# Nanobody substitutions against a bacterial carboxymuconolactone decarboxylase family protein

Target, a carboxymuconolactone decarboxylase family protein: MKLPDTYRGVNARYPEVARAFQALGDAIHSAGPLTERERRLVKLAIAVGARLEGGVHSNARKCLYSGMQPDEVRQVALLALTTIGFPSMAAALTWIEDVIGSAKAGSHDAAAEPEEP

Starting nanobody, numbered sequentially along the chain: AVQLQASGGGFVQPGGSLRLSCAASGFTLSTDNMGWFRQAPGKEREFVSYINRGVDFTYYADSVKGRFTISRDNSKNTVYLQMNSLRAEDTATYYCAKLKEGGSIKSPGGYDYWGQGTQVTVSS

Structure prediction before any mutation:
């Protein structure tokens, strides 16, 4: 079952909402002293804890595309183990591996998923 | 002063191959997280490829996937770009650069140490 067209459809059909949501994200990112790296790791951890596959994909890409090593990104899922349990941690790790494997294999599936702020 | 040196450019016919090299000079720079960019006359620099320090993550622009391969030799502190199946639209000056802490790998603004470019010309 594929949901990427629905996400792109929402942004295209409601551009004012999409713009406002992006602006909120920008304001949150600048509201405190955390570094860009720290913010990216925290947002990935939140998506892992919330069990949001699209959120994990989006935030894991952001971590990798800013120069983090794959093992750093994997560790975020591992750190969640003692809080969310093994099945949920394993699912999040699988979603992180989707991103790592997709980039290495040269597959271009990232265009089908919208980026979260 | 820290310098990156891109080399290996030249003239090649469509379908041909070239291998570019990017070497660091000076003891204060290593080729950690590195990217290749290119710039054709009248155009903005565009992302080509990226390799991380661990060599366990690489990324390519869609226009070069399957034709270009980025690699590194840490013993020589050198990053390479193997370019196969070259096309006329690959004609550009190619630059290597070192990623800033937290920089976006696809954005030139994410990089802070740039090599001098090497010209690649693909024509029949």
């Amino acid at each position: 079952m594929k949901l990427p067209d629905t996400y792109r459809g929402v942004n295209a059909r409601y551009p004012e909402v999409a713009r406002a949501f992006q602006a909120l994200g920008d304001a949150i990112h600048s509201a405190g002293p955390l570094t860009e790296r720290e913010r990216r790791l925290v947002k990935l951890a939140i998506a892992v804890g919330a069990r949001l596959e699209g959120g994990v994909h989006s935030n894991a890409r952001k971590c990798l595309y800013s120069g983090m090593q794959p093992d750093e990104v994997r560790q975020v899922a591992l750190l969640a183990l003692t809080t969310i349990g093994f099945p949920s941690m394993a699912a999040a790790l699988t979603w992180i591996e989707d991103v790592i494997g997709s980039a290495k294999a040269g597959s271009h599936d990232a265009a089908a998923e919208p980026e979260e702020p | 002063a820290v310098q990156l040196q891109a080399s290996g450019g030249g003239f090649v016919q469509p379908g041909g191959s070239l291998r570019l090299s990017c070497a660091a000079s000076g003891f204060t720079l290593s080729t950690d997280n590195m990217g290749w960019f290119r710039q054709a006359p009248g155009k903005e620099r565009e992302f080509v490829s990226y390799i991380n320090r661990g060599v366990d993550f690489t990324y390519y622009a869609d226009s070069v996937k399957g034709r270009f391969t980025i690699s590194r030799d840490n013993s020589k502190n050198t990053v390479y770009l193997q370019m196969n199946s070259l096309r006329a639209e690959d004609t550009a000056t190619y630059y290597c650069a070192k990623l800033k802490e937290g920089g976006s790998i696809k954005s030139p603004g994410g990089y802070d140490y740039w090599g001098q470019g090497t010209q690649v010309t693909v024509s029949s």

Every structure and outcome here reflects a computed view of the interface, and none was measured at the bench.

## Step 1: Gly102 to Met

For the Gly102 to Met variant, binding was expected to be stronger than the starting design's. The CDR3 glycine had only grazed target Glu36, Arg40 and Ser66. Methionine lay against target Glu36, Arg37, Ser66 and Met68, and binder Phe57 gained contact with target Ile100. The long, flexible side chain probably covered surface that glycine left open. This variant became the incumbent.

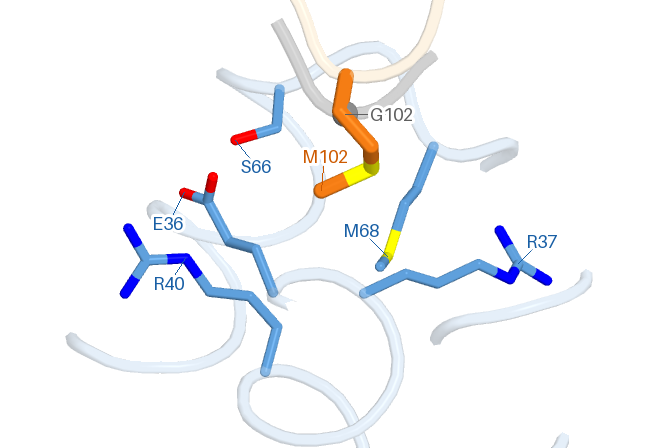
Gly102 to Met, with the old residue in gray, the new in orange, and target Glu36, Arg37, Arg40, Ser66 and Met68 in blue. Dashes in these pictures mark polar contacts in a single prediction; some don't hold up in repeat predictions, and the text doesn't count them.

## Step 2: Thr58 to Ile and Gly103 to Leu

The binder was changed by Thr58 to Ile and Gly103 to Leu, and severe impairment of predicted binding followed. Thr58 in CDR2 had brushed target Ala103 and Lys104, while Gly103 in CDR3 had skimmed target Tyr65, Ser66 and Gly67. The variant could not be placed reliably on the target, and the two effects could not be separated. The pair was dropped.

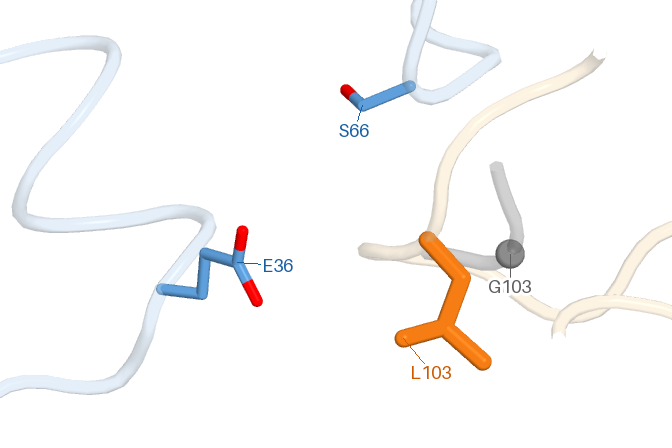
Gly103 to Leu, with target Glu36 and Ser66.

## Step 3: Asp56 to Phe

As a result of Asp56 to Phe, much predicted affinity was lost. The CDR2 aspartate had rested on target Pro70 and made a backbone hydrogen bond to target Lys104. Phenylalanine removed a negative charge near target Asp71, yet no dependable complex emerged. The ring's bulk may have outweighed any relief from repulsion.

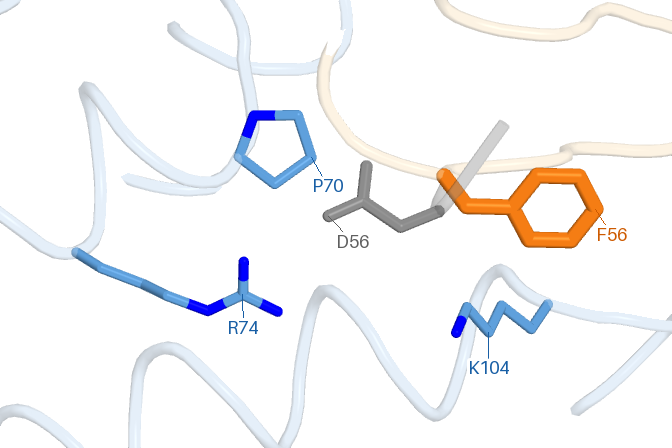
Asp56 to Phe laid onto the earlier pose, with target Pro70, Arg74 and Lys104.

## Step 4: Asn52 to Phe

For Asn52 to Phe, the computed binding verdict was strongly unfavorable. This CDR2 asparagine had hydrogen-bonded to the backbone of target Met68 and leaned on target Gln69. The variant's position on the target was uncertain. Phenylalanine cannot make that bond and may also have been too large.

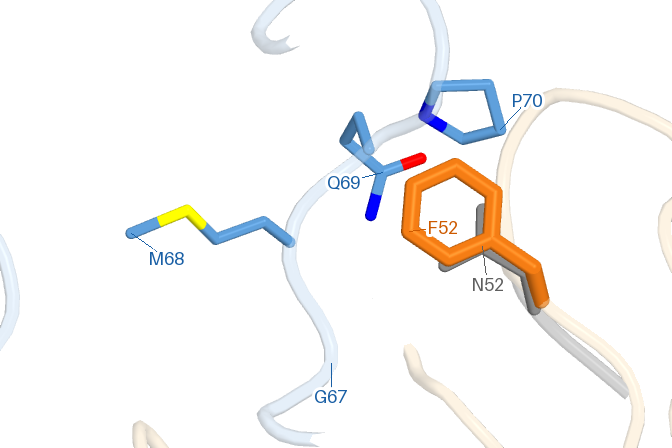
Asn52 to Phe laid onto the earlier pose, with target Gly67, Met68, Gln69 and Pro70.

## Step 5: Gly103 to Ala and Ile105 to Tyr

With Gly103 to Ala and Ile105 to Tyr, the variant's predicted affinity decreased sharply. In CDR3, Gly103 had made only light contact, whereas Ile105 had pressed against target Tyr65 and shared a backbone-to-backbone hydrogen bond with it. No reliable arrangement was found, and either substitution could have been responsible.

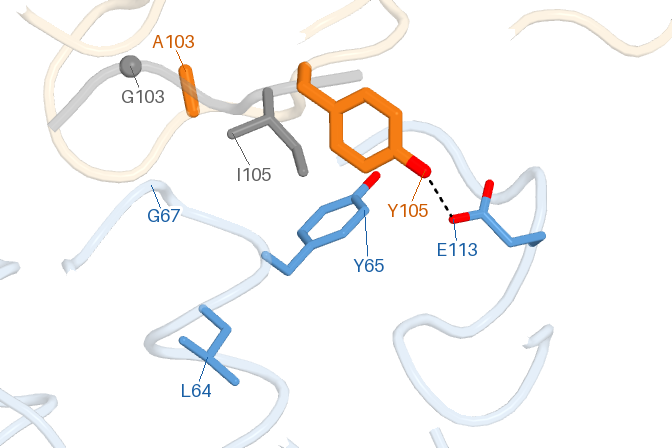
Gly103 to Ala and Ile105 to Tyr, with target Leu64, Tyr65, Gly67 and Glu113.

## Step 6: Asn52 to Thr

When Asn52 to Thr was introduced, the modelled complex was far weaker. No trustworthy structure showed what became of the contacts with target Met68 and Gln69. Threonine is polar but shorter and branched, so this result and the phenylalanine one suggested a need for the reach and geometry of asparagine's amide.

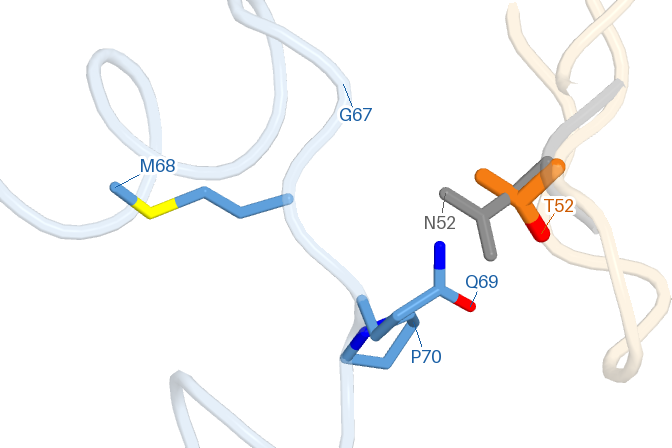
Asn52 to Thr laid onto the earlier pose, with target Gly67, Met68, Gln69 and Pro70.

## Step 7: Leu99 to Ile

For the Leu99 to Ile variant, binding was expected to be far weaker than the incumbent's. The CDR3 leucine had scarcely reached target Ser66 and Gly67, so contacts did not explain why its isomer left the complex unresolved. Branching nearer the backbone may have disturbed the loop.

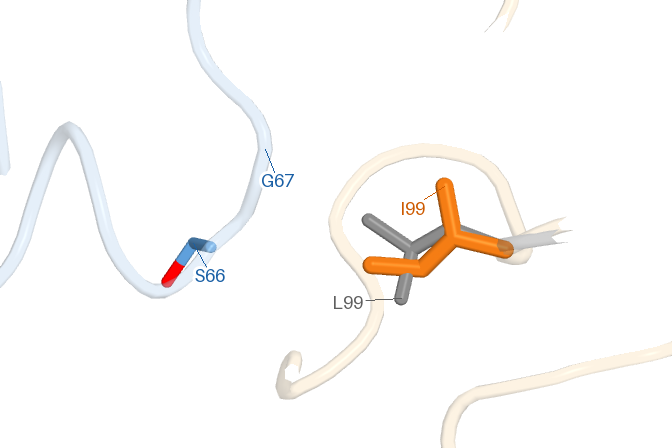
Leu99 to Ile laid onto the earlier pose, with target Ser66 and Gly67.

## Step 8: Ile105 to Tyr

The binder was changed by Ile105 to Tyr alone, and predicted binding was greatly impaired. Isoleucine had held target Tyr65 through both backbone and side chain, while tyrosine gave no convincing placement. Its ring probably fitted poorly where the two backbones met. This substitution sufficed to explain step 5, leaving the effect of Gly103 to Ala unknown.

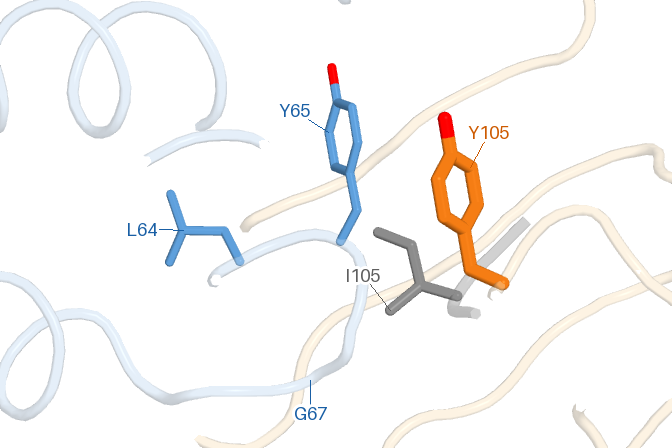
Ile105 to Tyr, with target Leu64, Tyr65 and Gly67.

## Step 9: Lys106 to Phe

As a result of Lys106 to Phe, much predicted affinity was gained. The CDR3 lysine had made no lasting target contact, but phenylalanine settled against target Tyr65. Contact between the aromatic side chains apparently outweighed the loss of binder Asp56's backbone hydrogen bond to target Lys104. The variant, carrying Met102 and Phe106, became the incumbent.

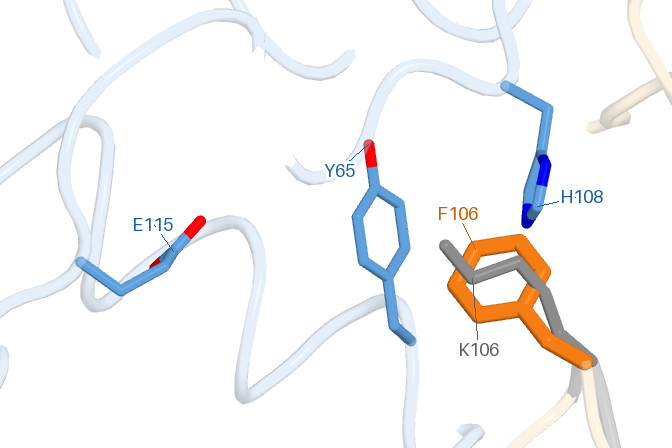
Lys106 to Phe, with target Tyr65, His108 and Glu115.

## Step 10: Phe106 to Arg

For Phe106 to Arg, the computed binding verdict was heavily unfavorable. This position lost its contact with target Tyr65, and arginine, like lysine before it, found no steady partner. Long, charged side chains seemed unable to replace the ring's nonpolar face.

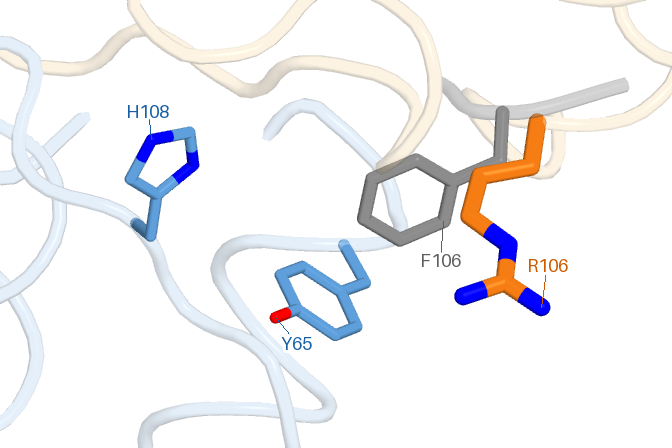
Phe106 to Arg, with target Tyr65 and His108.

## Step 11: Arg53 to Thr

The Arg53 to Thr variant's predicted affinity decreased. In the incumbent, this CDR2 arginine had formed a salt bridge with target Glu72, hydrogen-bonded to the backbone of target Gly67 and lain along target Gln69. Threonine offered only a hydrogen bond to Gln69, which probably did not make up for arginine's reach and charge.

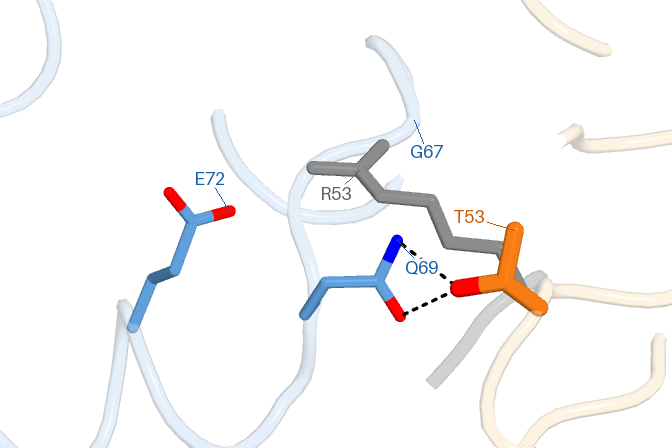
Arg53 to Thr, with target Gly67, Gln69 and Glu72.

## Step 12: Met102 to His

When Met102 to His was introduced, the modelled complex was much weaker. Histidine kept the contact with target Arg37 but lost those with target Glu36, Ser66 and Met68. A rigid, polar ring presumably could not follow the surface as methionine had.

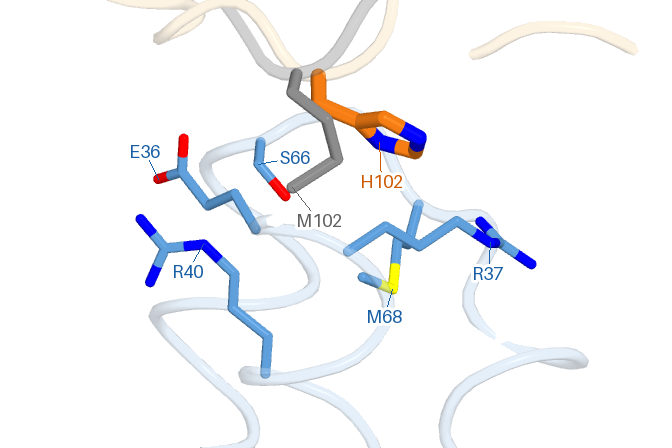
Met102 to His, with target Glu36, Arg37, Arg40, Ser66 and Met68.

## Step 13: Ile105 to Gln

For the Ile105 to Gln variant, binding was expected to be far weaker than the incumbent's. Isoleucine's close fit against target Tyr65 gave way to a complex too uncertain to interpret. With both glutamine and tyrosine faring poorly, the position appeared to prefer a compact aliphatic side chain.

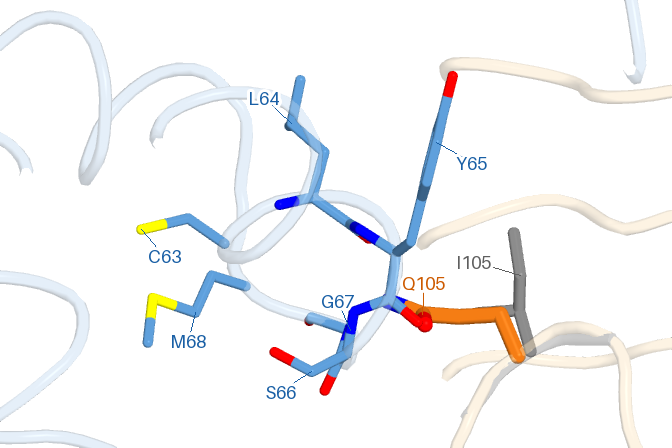
Ile105 to Gln laid onto the earlier pose, with target Cys63 through Met68.

## Step 14: Gly103 to Leu and Phe106 to Tyr

The binder was changed by Gly103 to Leu and Phe106 to Tyr, and a large impairment of predicted binding followed. Glycine had skimmed target Tyr65 through Gly67, and phenylalanine had rested on Tyr65. The variant had no reliable placement. Leucine at 103 was suspect because it also appeared in step 2, but an effect of tyrosine's hydroxyl could not be excluded.

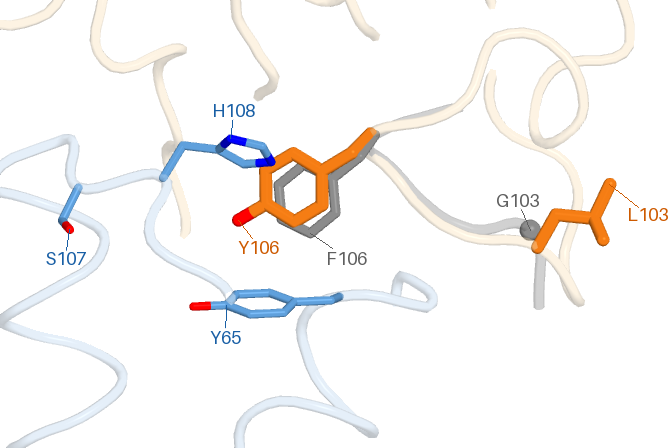
Gly103 to Leu and Phe106 to Tyr laid onto the earlier pose, with target Tyr65, Ser107 and His108.

## Step 15: Thr28 to Ser and Thr58 to Ile

As a result of Thr28 to Ser and Thr58 to Ile, predicted affinity was gained. Position 28 in CDR1 had no persistent target contact before or after, and position 58 still only brushed target Ala103 and Lys104. The contacts did not explain the gain, and neither substitution could be credited alone. Both entered the incumbent. Tolerance of Ile58 here cast further suspicion on Gly103 to Leu in step 2.

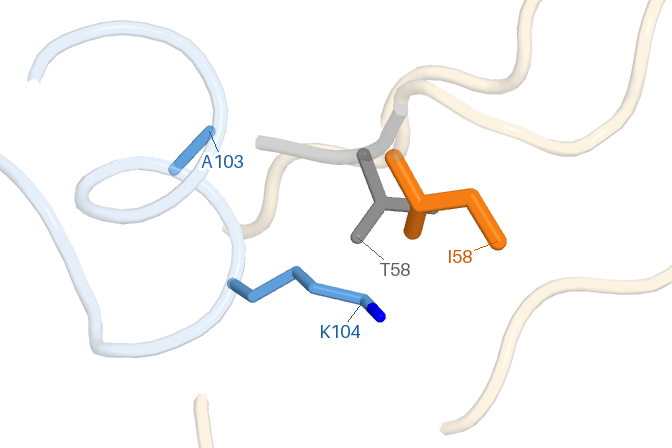
Thr58 to Ile, with target Ala103 and Lys104.

## Step 16: Ser104 to Asn

For Ser104 to Asn, the computed binding verdict was about neutral. Both small polar side chains at this CDR3 position made only glancing contact with target Tyr65, so there was probably little to gain or lose. The incumbent kept serine.

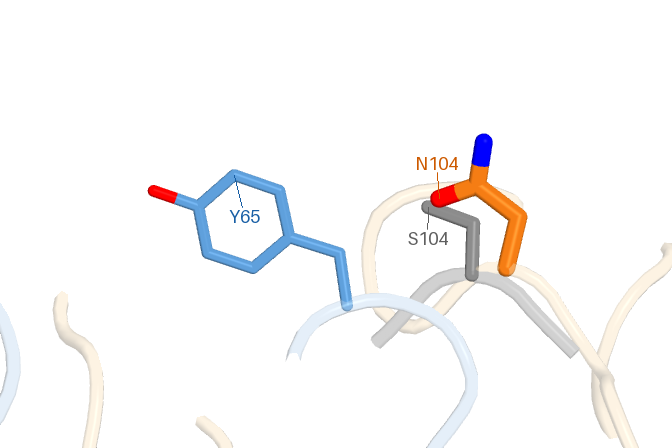
Ser104 to Asn, with target Tyr65.

## Step 17: Met102 to Gln

The Met102 to Gln variant's predicted affinity decreased. Like histidine, glutamine retained contact with target Arg37 but not with target Glu36, Ser66 or Met68. Because glutamine is close to methionine in length and flexibility, the loss suggested that nonpolar character mattered as well.

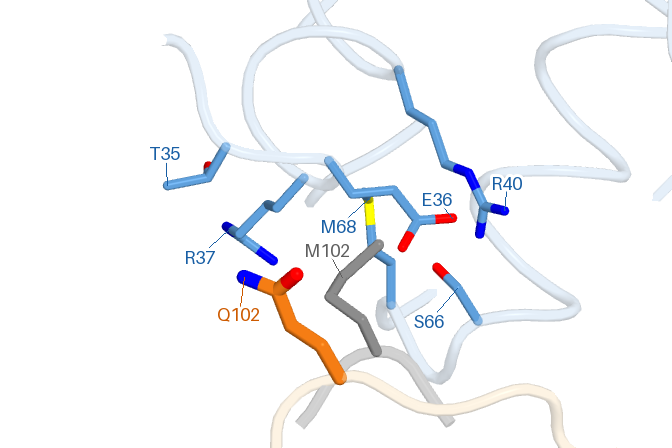
Met102 to Gln, with target Thr35, Glu36, Arg37, Arg40, Ser66 and Met68.

## Step 18: Val55 to Gly

When Val55 to Gly was introduced, the modelled complex was about as tight as before. Neither residue at this CDR2 position steadily engaged the target, so the side chain seemed dispensable for the interface. The incumbent kept valine.

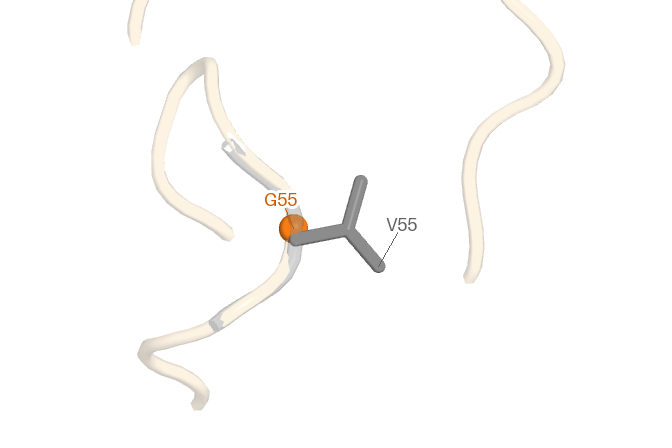
Val55 to Gly, with no target residue close enough to be drawn.

## The final design

The best design was the step 15 variant, carrying Thr28 to Ser, Thr58 to Ile, Gly102 to Met and Lys106 to Phe. It was predicted to bind far better than the start, with a confidently modelled interface.

Final sequence: AVQLQASGGGFVQPGGSLRLSCAASGFSLSTDNMGWFRQAPGKEREFVSYINRGVDFIYYADSVKGRFTISRDNSKNTVYLQMNSLRAEDTATYYCAKLKEMGSIFSPGGYDYWGQGTQVTVSS

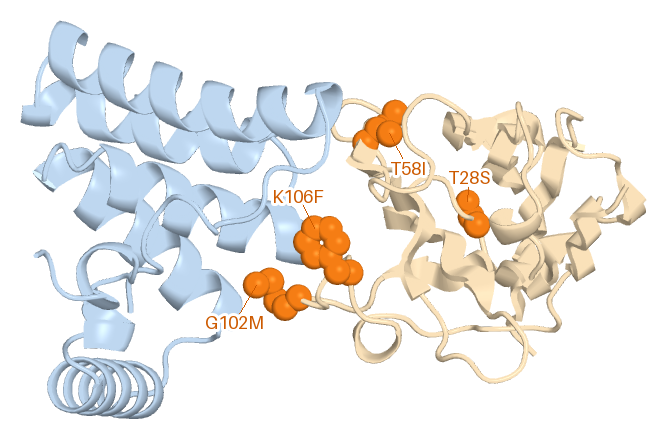
The whole final complex, with the target in pale blue, the binder in pale orange and the side chains that differ from the start as orange spheres.

## What this target wanted from a binder

In CDR3, the predictions favored nonpolar side chains of particular shapes: flexible Met102 across target Glu36, Arg37, Ser66 and Met68, and compact Ile105 and aromatic Phe106 against target Tyr65. Ile105 also supplied a backbone hydrogen bond to that tyrosine.

Around the target's Gly67 to Gln69 loop, they favored polar partners, namely binder Asn52 and Arg53, although the arginine's salt bridge was not evident in the final model. Binder Asn33 hydrogen-bonded to the same loop, binder Phe57 covered target Leu64, Tyr65, Pro70, Ile100 and Ala103, and binder Tyr59 met target Tyr65, Ala103 and His108. These last three binder positions were never varied.

The predictions disfavored polar replacements at binder position 102, tyrosine or glutamine at 105, positive charge at 106, phenylalanine at 52 or 56, threonine at 52 or 53, and even isoleucine for Leu99. Keeping binder Gly103 looked prudent, though it was never changed alone.